# Designing a minibinder for a clostridial HTH LytTR-type domain-containing protein

Our target is an HTH LytTR-type domain-containing protein from Clostridia.

Target sequence: MKLIVNQDLQIPETEITIRCACMDSRLERLINQIRQYAFSLTGYQEDKEYQLPLDQIFFMDTVDGKTFLYLEKEVYTCRDTLTSLEERLSRTSFTRISKSCLVNTSFLKSVRPLYNHRLEAILQNGEKLIITRNYIEPLKEKLKGANL

Starting binder sequence: MEEVKLSKFPFKHEFRIYLGNISFEMLVKIVEKIAKIFDAAKLEAKYEEKDGKLYLIVDLKSKDGKEYTFIFTLRKKQ

Predicted structure:
Amino acid sequence: MKLIVNQDLQIPETEITIRCACMDSRLERLINQIRQYAFSLTGYQEDKEYQLPLDQIFFMDTVDGKTFLYLEKEVYTCRDTLTSLEERLSRTSFTRISKSCLVNTSFLKSVRPLYNHRLEAILQNGEKLIITRNYIEPLKEKLKGANL
Amino acid sequence: MEEVKLSKFPFKHEFRIYLGNISFEMLVKIVEKIAKIFDAAKLEAKYEEKDGKLYLIVDLKSKDGKEYTFIFTLRKKQ
């Protein structure tokens, strides 16, 4: 099947209904990814306010109490704390990978081991992030059923 | 909430996710993601219209034999 795309069309109030005989981890992963299409975050750049679709954000970190949102090539600041964002986004593809970083698992390309019980995540835009020991198991749970 | 009997397969679980206003490009992206995540061996898509509403119905069978139906409720554009 091939869908024909017309970029000028908008579909208001879209709802997806999923019916299945058995639960499995791929369904949970899909639902988490789909939920991020319903979210946006407010980000700031040079004193201008932007609404950023969640599905375009690769990762978030905090430096000296300030939260940054990283898109493919752009960075915005955010007024929410990383802890607040982790809670609000728990039912999406985002998960914490260190004390200072949340990653969008939709953009993970690969994960490889490092020394001292850490992992390195490589994102689809080439970014490399460190997964620290205490966050490895939560990441594995979020990726259940994925080919990584 | 309206019930639409559009599934080809027996099912025991139903989940509903409200997406709000999305582009048709986003709809296509979601269907492509579904096919990839579930490693689709067979995928059929069709439109159905009922009571003035348009539905996109995607029936999928994964390579491991599991069956899923995805129903996108699309409002008629005025």

Every structure and binding outcome here is a computational prediction, not a measurement.

## Round 1

We begin with three binder mutations: tyrosine in place of Leu6, valine in place of Ile17 and isoleucine in place of Val31. Predicted affinity decreases, so the starting design remains our baseline. Binder Ile17 rests against target Ile16, Ile31 and Ile34, and a shorter side chain may fill that space less well. The variant has no reliable pose, however, so we cannot check.

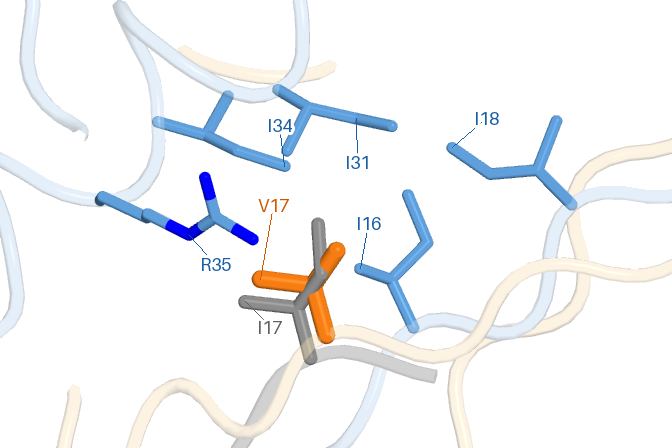
Valine in place of Ile17 near target Ile16, Ile31 and Ile34, with the old side chain gray, the new one orange and target residues blue. Here and below, any dashes link polar atoms that lie close in one sampled model; only those that persist from model to model count as bonds in the text.

## Round 2

Next come isoleucine in place of Lys12, leucine in place of His13, asparagine in place of Arg16 and methionine in place of Tyr47. Again predicted affinity decreases, and the baseline stands. Three mutations fall on the binder's first strand, which pairs with the target backbone, but without a dependable model the cause stays open.

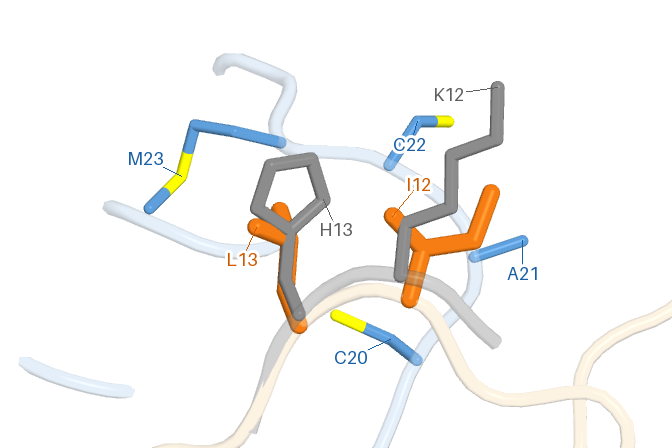
Isoleucine in place of Lys12 and leucine in place of His13, beside target Cys20 through Met23.

## Round 3

With tyrosine in place of Phe11 and lysine in place of Tyr18, predicted affinity increases, and both enter the baseline. The new tyrosine lies against target Arg19 and Cys20, just as phenylalanine did. The lysine gives up packing with target Glu13 and only grazes Glu15. Its charge may suit these acidic neighbors, though we cannot credit either mutation alone.

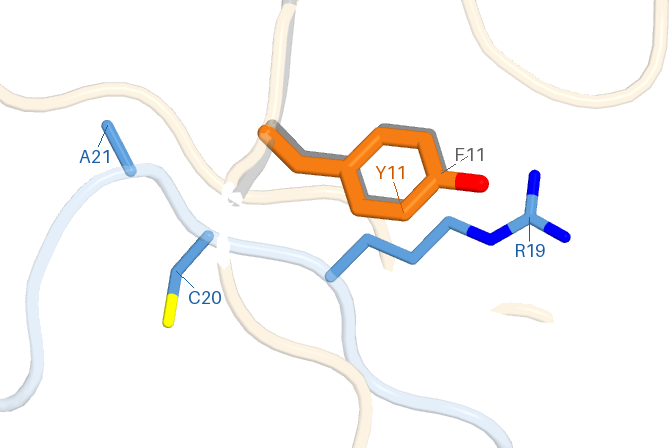
Tyrosine in place of Phe11, beside target Arg19 and Cys20.

## Round 4

Now take lysine in place of Met26, on the binder's helix. Predicted affinity increases, and we keep it. Like methionine, lysine lays a long chain against target Tyr37, but its charged tip also forms a salt bridge with target Asp55. Since this mutation comes alone, the added bridge is a likely explanation.

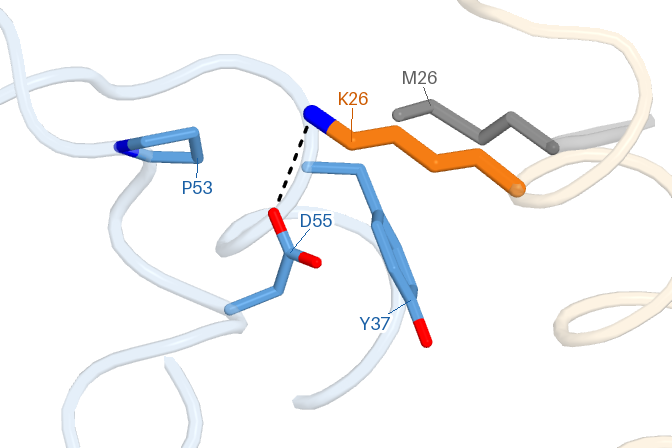
Lysine in place of Met26, with target Tyr37 and Asp55.

## Round 5

Here we have arginine in place of Lys12, glycine in place of Glu14 and valine in place of Ile71. Predicted affinity decreases sharply, and we discard them. In the baseline, binder Glu14 forms a salt bridge with target Arg19, while binder Ile71 packs against that same arginine. Glycine cannot make the bridge and tends to destabilize strands, a plausible cost, although no trustworthy pose emerges.

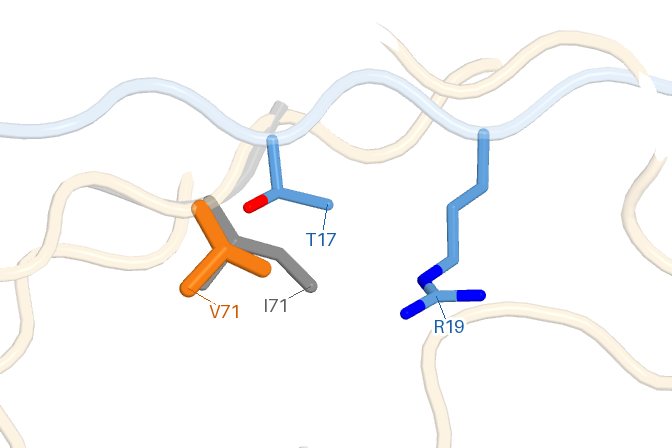
Valine in place of Ile71, near target Thr17 and Arg19.

## Round 6

Consider lysine in place of Arg16, phenylalanine in place of Leu19 and tyrosine in place of Lys33. The result is a large decrease in predicted affinity, leaving the baseline as it is. Binder Leu19 nestles against target Thr14 and Ile34, and binder Lys33 hydrogen-bonds to target Gln33. Rings may fit these sites poorly, but the pose is too uncertain to tell.

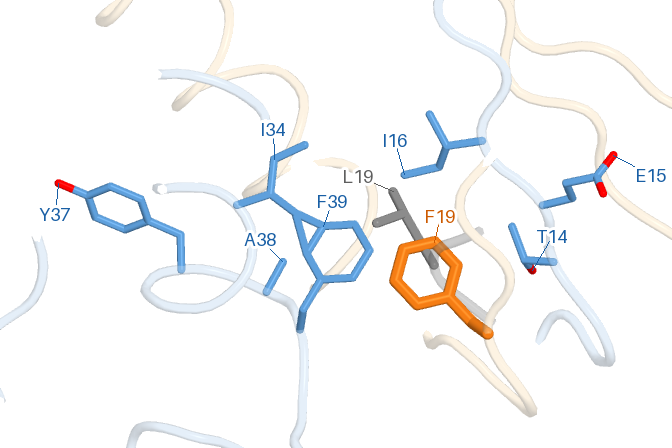
Phenylalanine in place of Leu19, near target Thr14, Ile34 and Tyr37.

## Round 7

Phenylalanine in place of Lys53 leaves predicted affinity essentially unchanged and is not retained. Neither side chain, on the binder's third strand, makes lasting contact with the target, which probably explains the indifference.

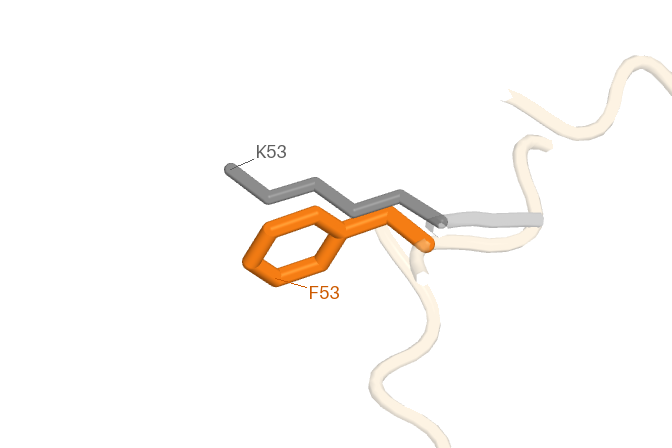
Phenylalanine in place of Lys53, with no target residue close enough to draw.

## Round 8

This round brings methionine in place of His13, isoleucine in place of Phe15, arginine in place of Thr73 and phenylalanine in place of Leu74. Predicted affinity increases, and all four join the baseline.

On the binder, Met13 packs against target Cys22 and Met23, Ile15 keeps only target Ile31 among phenylalanine's packing partners, and Phe74 loses leucine's contact with target Ile11. Binder Arg73, though, adds a salt bridge to target Glu15, and binder Glu2 finds target Arg35 and Arg91. These charge pairs may outweigh the lost packing.

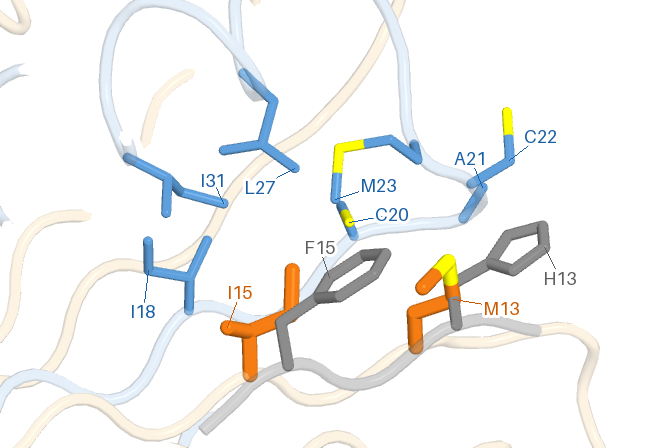
Methionine in place of His13 and isoleucine in place of Phe15, near target Cys22, Met23 and Ile31.

## Round 9

With leucine in place of both Ile17 and Ile22, predicted affinity holds about steady, as does the baseline. Binder Leu17 still meets target Ile31 and Ile34, and binder Leu22 still meets target Thr14, gaining a backbone hydrogen bond to target Ile11. Binder Glu2 loses its salt bridges. Both sites seem to tolerate a hydrophobic residue of equal size.

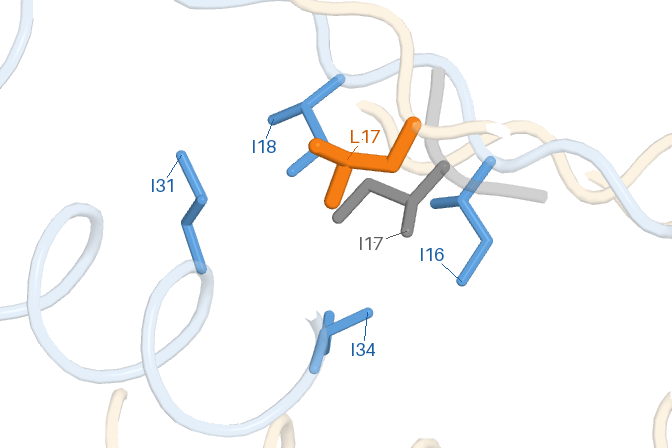
Leucine in place of Ile17, among target Ile16, Ile31 and Ile34.

## Round 10

Now we have leucine in place of Glu14 and asparagine in place of Phe74. Predicted affinity decreases, and neither stays. Binder Asn74 reaches target Ile11, but binder Leu14 touches only target Thr17, losing the salt bridge to target Arg19. Both rounds that remove this glutamate fare worse, suggesting that its charge matters, though it never changes alone.

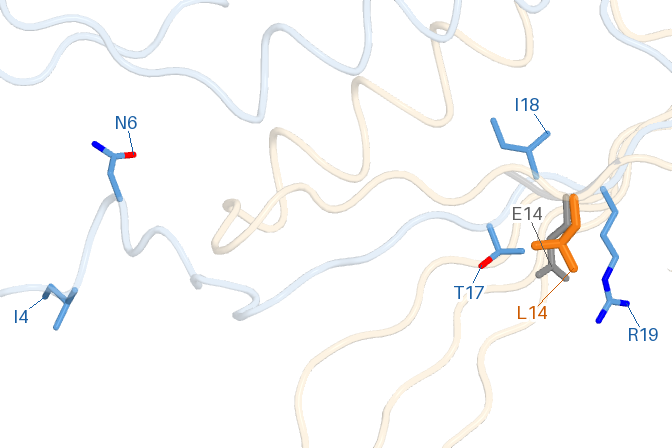
Leucine in place of Glu14, beside target Thr17 and Arg19.

## Round 11

Take tryptophan in place of Ile15, glutamine in place of Leu19, serine in place of Gly20 and asparagine in place of Arg73. Predicted affinity decreases steeply, so we return to the baseline. No convincing pose forms. Possible costs include crowding near target Ile31, a polar group against target Ile34 and the missing salt bridge to target Glu15.

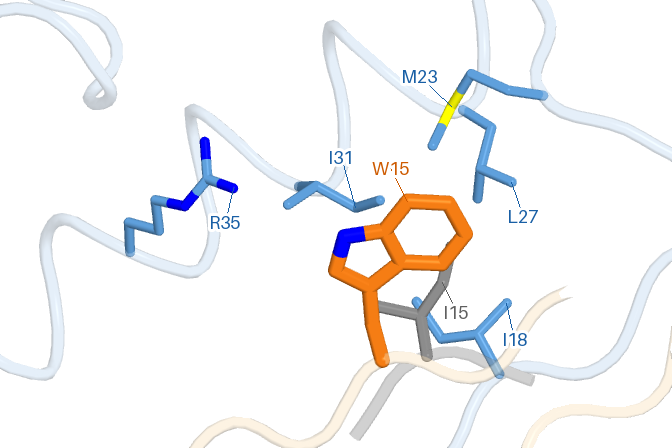
Tryptophan in place of Ile15 near target Met23, Leu27 and Ile31, with the variant overlaid on the earlier design's pose.

## Round 12

Proline in place of Lys12 and aspartate in place of Lys33 together decrease predicted affinity, and we drop them. Binder position 12 only brushes the target either way, though proline could strain the strand. At binder position 33, lysine hydrogen-bonds to target Gln33 and packs against it and Tyr37. The shorter aspartate offers only a hydrogen bond to that tyrosine, perhaps a poor trade.

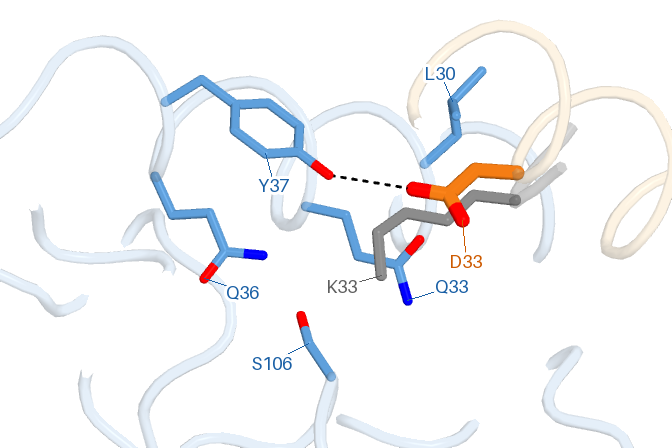
Aspartate in place of Lys33, near target Gln33 and Tyr37.

## Round 13

With arginine in place of Lys18 and lysine in place of Ile37, predicted affinity barely moves, and the baseline is unchanged. Binder Arg18 gains a salt bridge to target Glu15. Binder Lys37 keeps contact with target Leu30, but loses packing with target Arg26 and Arg29 and puts positive charge near the latter. The effects may cancel.

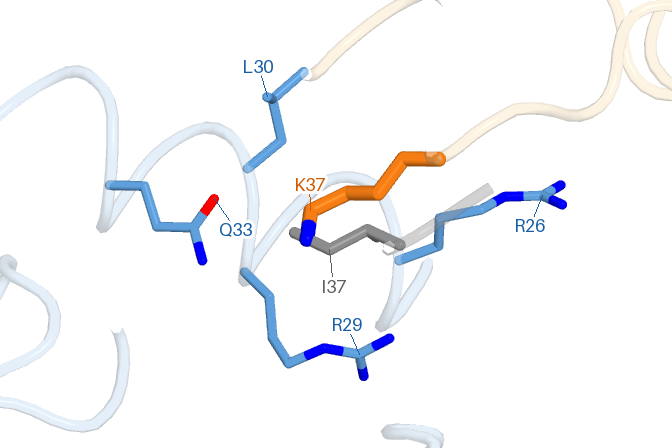
Lysine in place of Ile37, near target Arg26, Arg29 and Leu30.

## Round 14

Next are leucine in place of Phe38 and glutamine in place of Thr69. Predicted affinity increases, giving us a new baseline. Binder Leu38 loses target Leu27 but still packs against target Arg26 and Leu30, adding a backbone hydrogen bond to that arginine. Binder Gln69 preserves the backbone pairing with target Arg19. Binder Tyr11 and Lys12 also regain contact with target Cys20, so the benefit may come from a broader resettling.

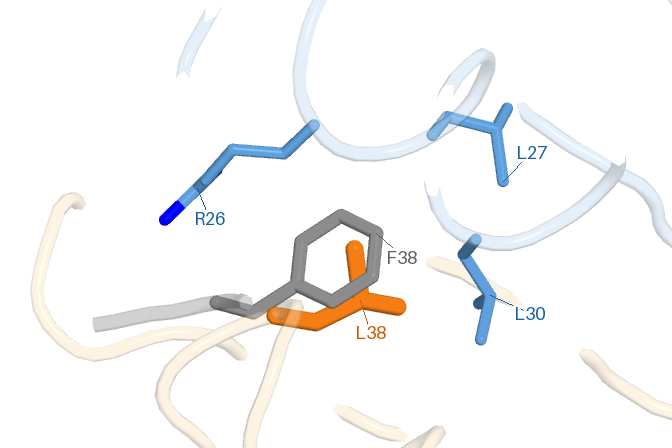
Leucine in place of Phe38, beside target Arg26, Leu27 and Leu30.

## Round 15

For tyrosine in place of Ile37 and lysine in place of Tyr68, we see a large decrease in predicted affinity and keep neither. Binder Lys68 forms a salt bridge with target Asp24, but gives up tyrosine's hydrogen bonds and its packing against target Cys20. Binder Tyr37 reaches target Leu27, while neighboring Leu38 loses its packing against target Arg26 and Leu30, possibly through crowding. Notice that a new salt bridge guarantees nothing.

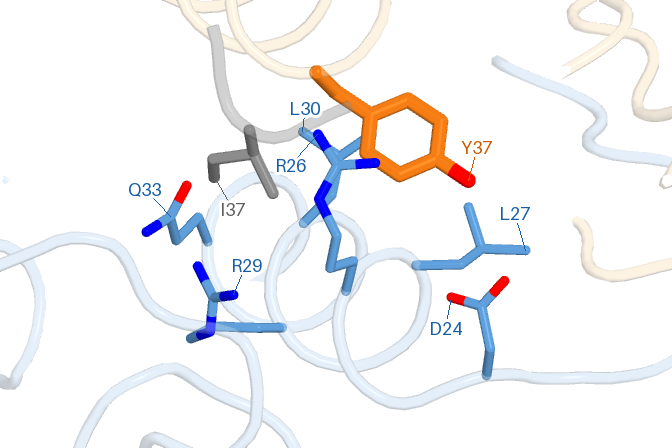
Tyrosine in place of Ile37, near target Arg26, Leu27 and Leu30.

## Round 16

Here come lysine in place of Phe24, isoleucine in place of Leu27 and tryptophan in place of Asp64. Predicted affinity increases, and the baseline takes all three. Binder Lys24 and Ile27 only skim target Ile11, where their predecessors packed, and binder Trp64 trades a salt bridge with target Arg26 for packing against it. Tryptophan's ring can pair well with arginine, but these contacts do not clearly explain the gain.

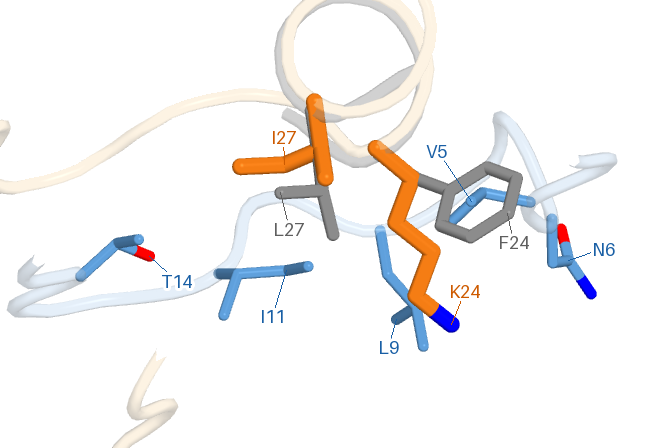
Lysine in place of Phe24 and isoleucine in place of Leu27, near target Leu9, Ile11 and Thr14.

## Round 17

With histidine in place of Leu38, proline in place of Ile71 and valine in place of Arg75, predicted affinity decreases greatly, and the baseline stays. We have no reliable pose to inspect. Histidine brings polarity beside target Leu30, valine cannot keep the salt bridge to target Glu13, and proline lacks the amide hydrogen used in strand pairing, here with target Thr17. Any could contribute.

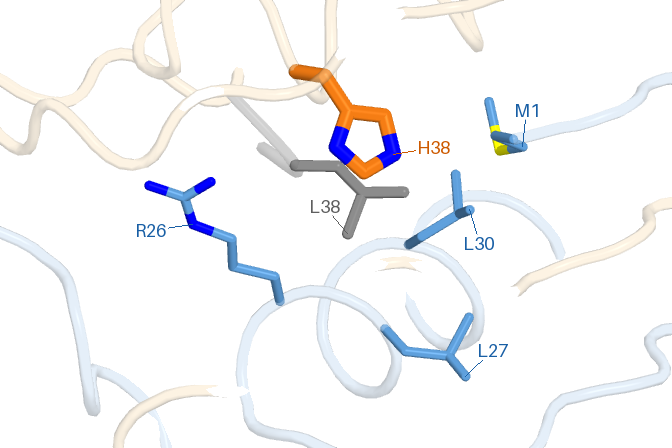
Histidine in place of Leu38, near target Arg26, Leu27 and Leu30.

## What this target wants

The best design comes from round 16 and also carries the mutations of rounds 3, 4, 8 and 14. Its modelled interface is confident, and its predicted affinity is far above the starting design's.

Final binder sequence: MEEVKLSKFPYKMEIRIKLGNISKEKIVKIVEKIAKILDAAKLEAKYEEKDGKLYLIVDLKSKWGKEYQFIFRFRKKQ

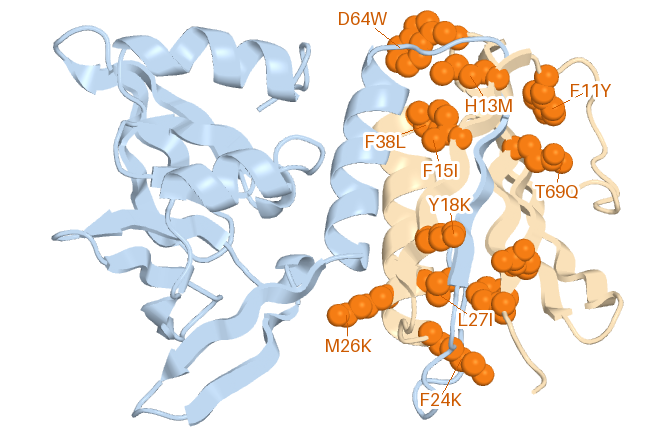
The final complex, with the target pale blue, the binder pale orange and side chains that differ from the start as orange spheres.

The predictions favor two binder strands, roughly positions 12–20 and 69–73, pairing with the target backbone from Glu13 to Cys20. Beside them, they favor medium-sized hydrophobic residues at binder positions 15, 17, 19, 30, 34, 37 and 38, covering target Ile16, Leu30, Ile31 and Ile34. Binder Tyr68 supplies both packing and a hydrogen bond near target Cys20 and Asp24.

Around this core, they favor complementary charges: binder Lys26 with target Asp55, binder Glu14 with target Arg19, and binder Arg73 and Arg75 with target Glu15 and Glu13. Only the Lys26 gain is isolated by a single mutation.

The rest is inferred from combined changes, and on that evidence the predictions favor avoiding new prolines or glycines in the pairing strands, bulky rings at binder positions 19 and 37, and replacements that strip away the contacts of binder Glu14, Lys33 or Tyr68.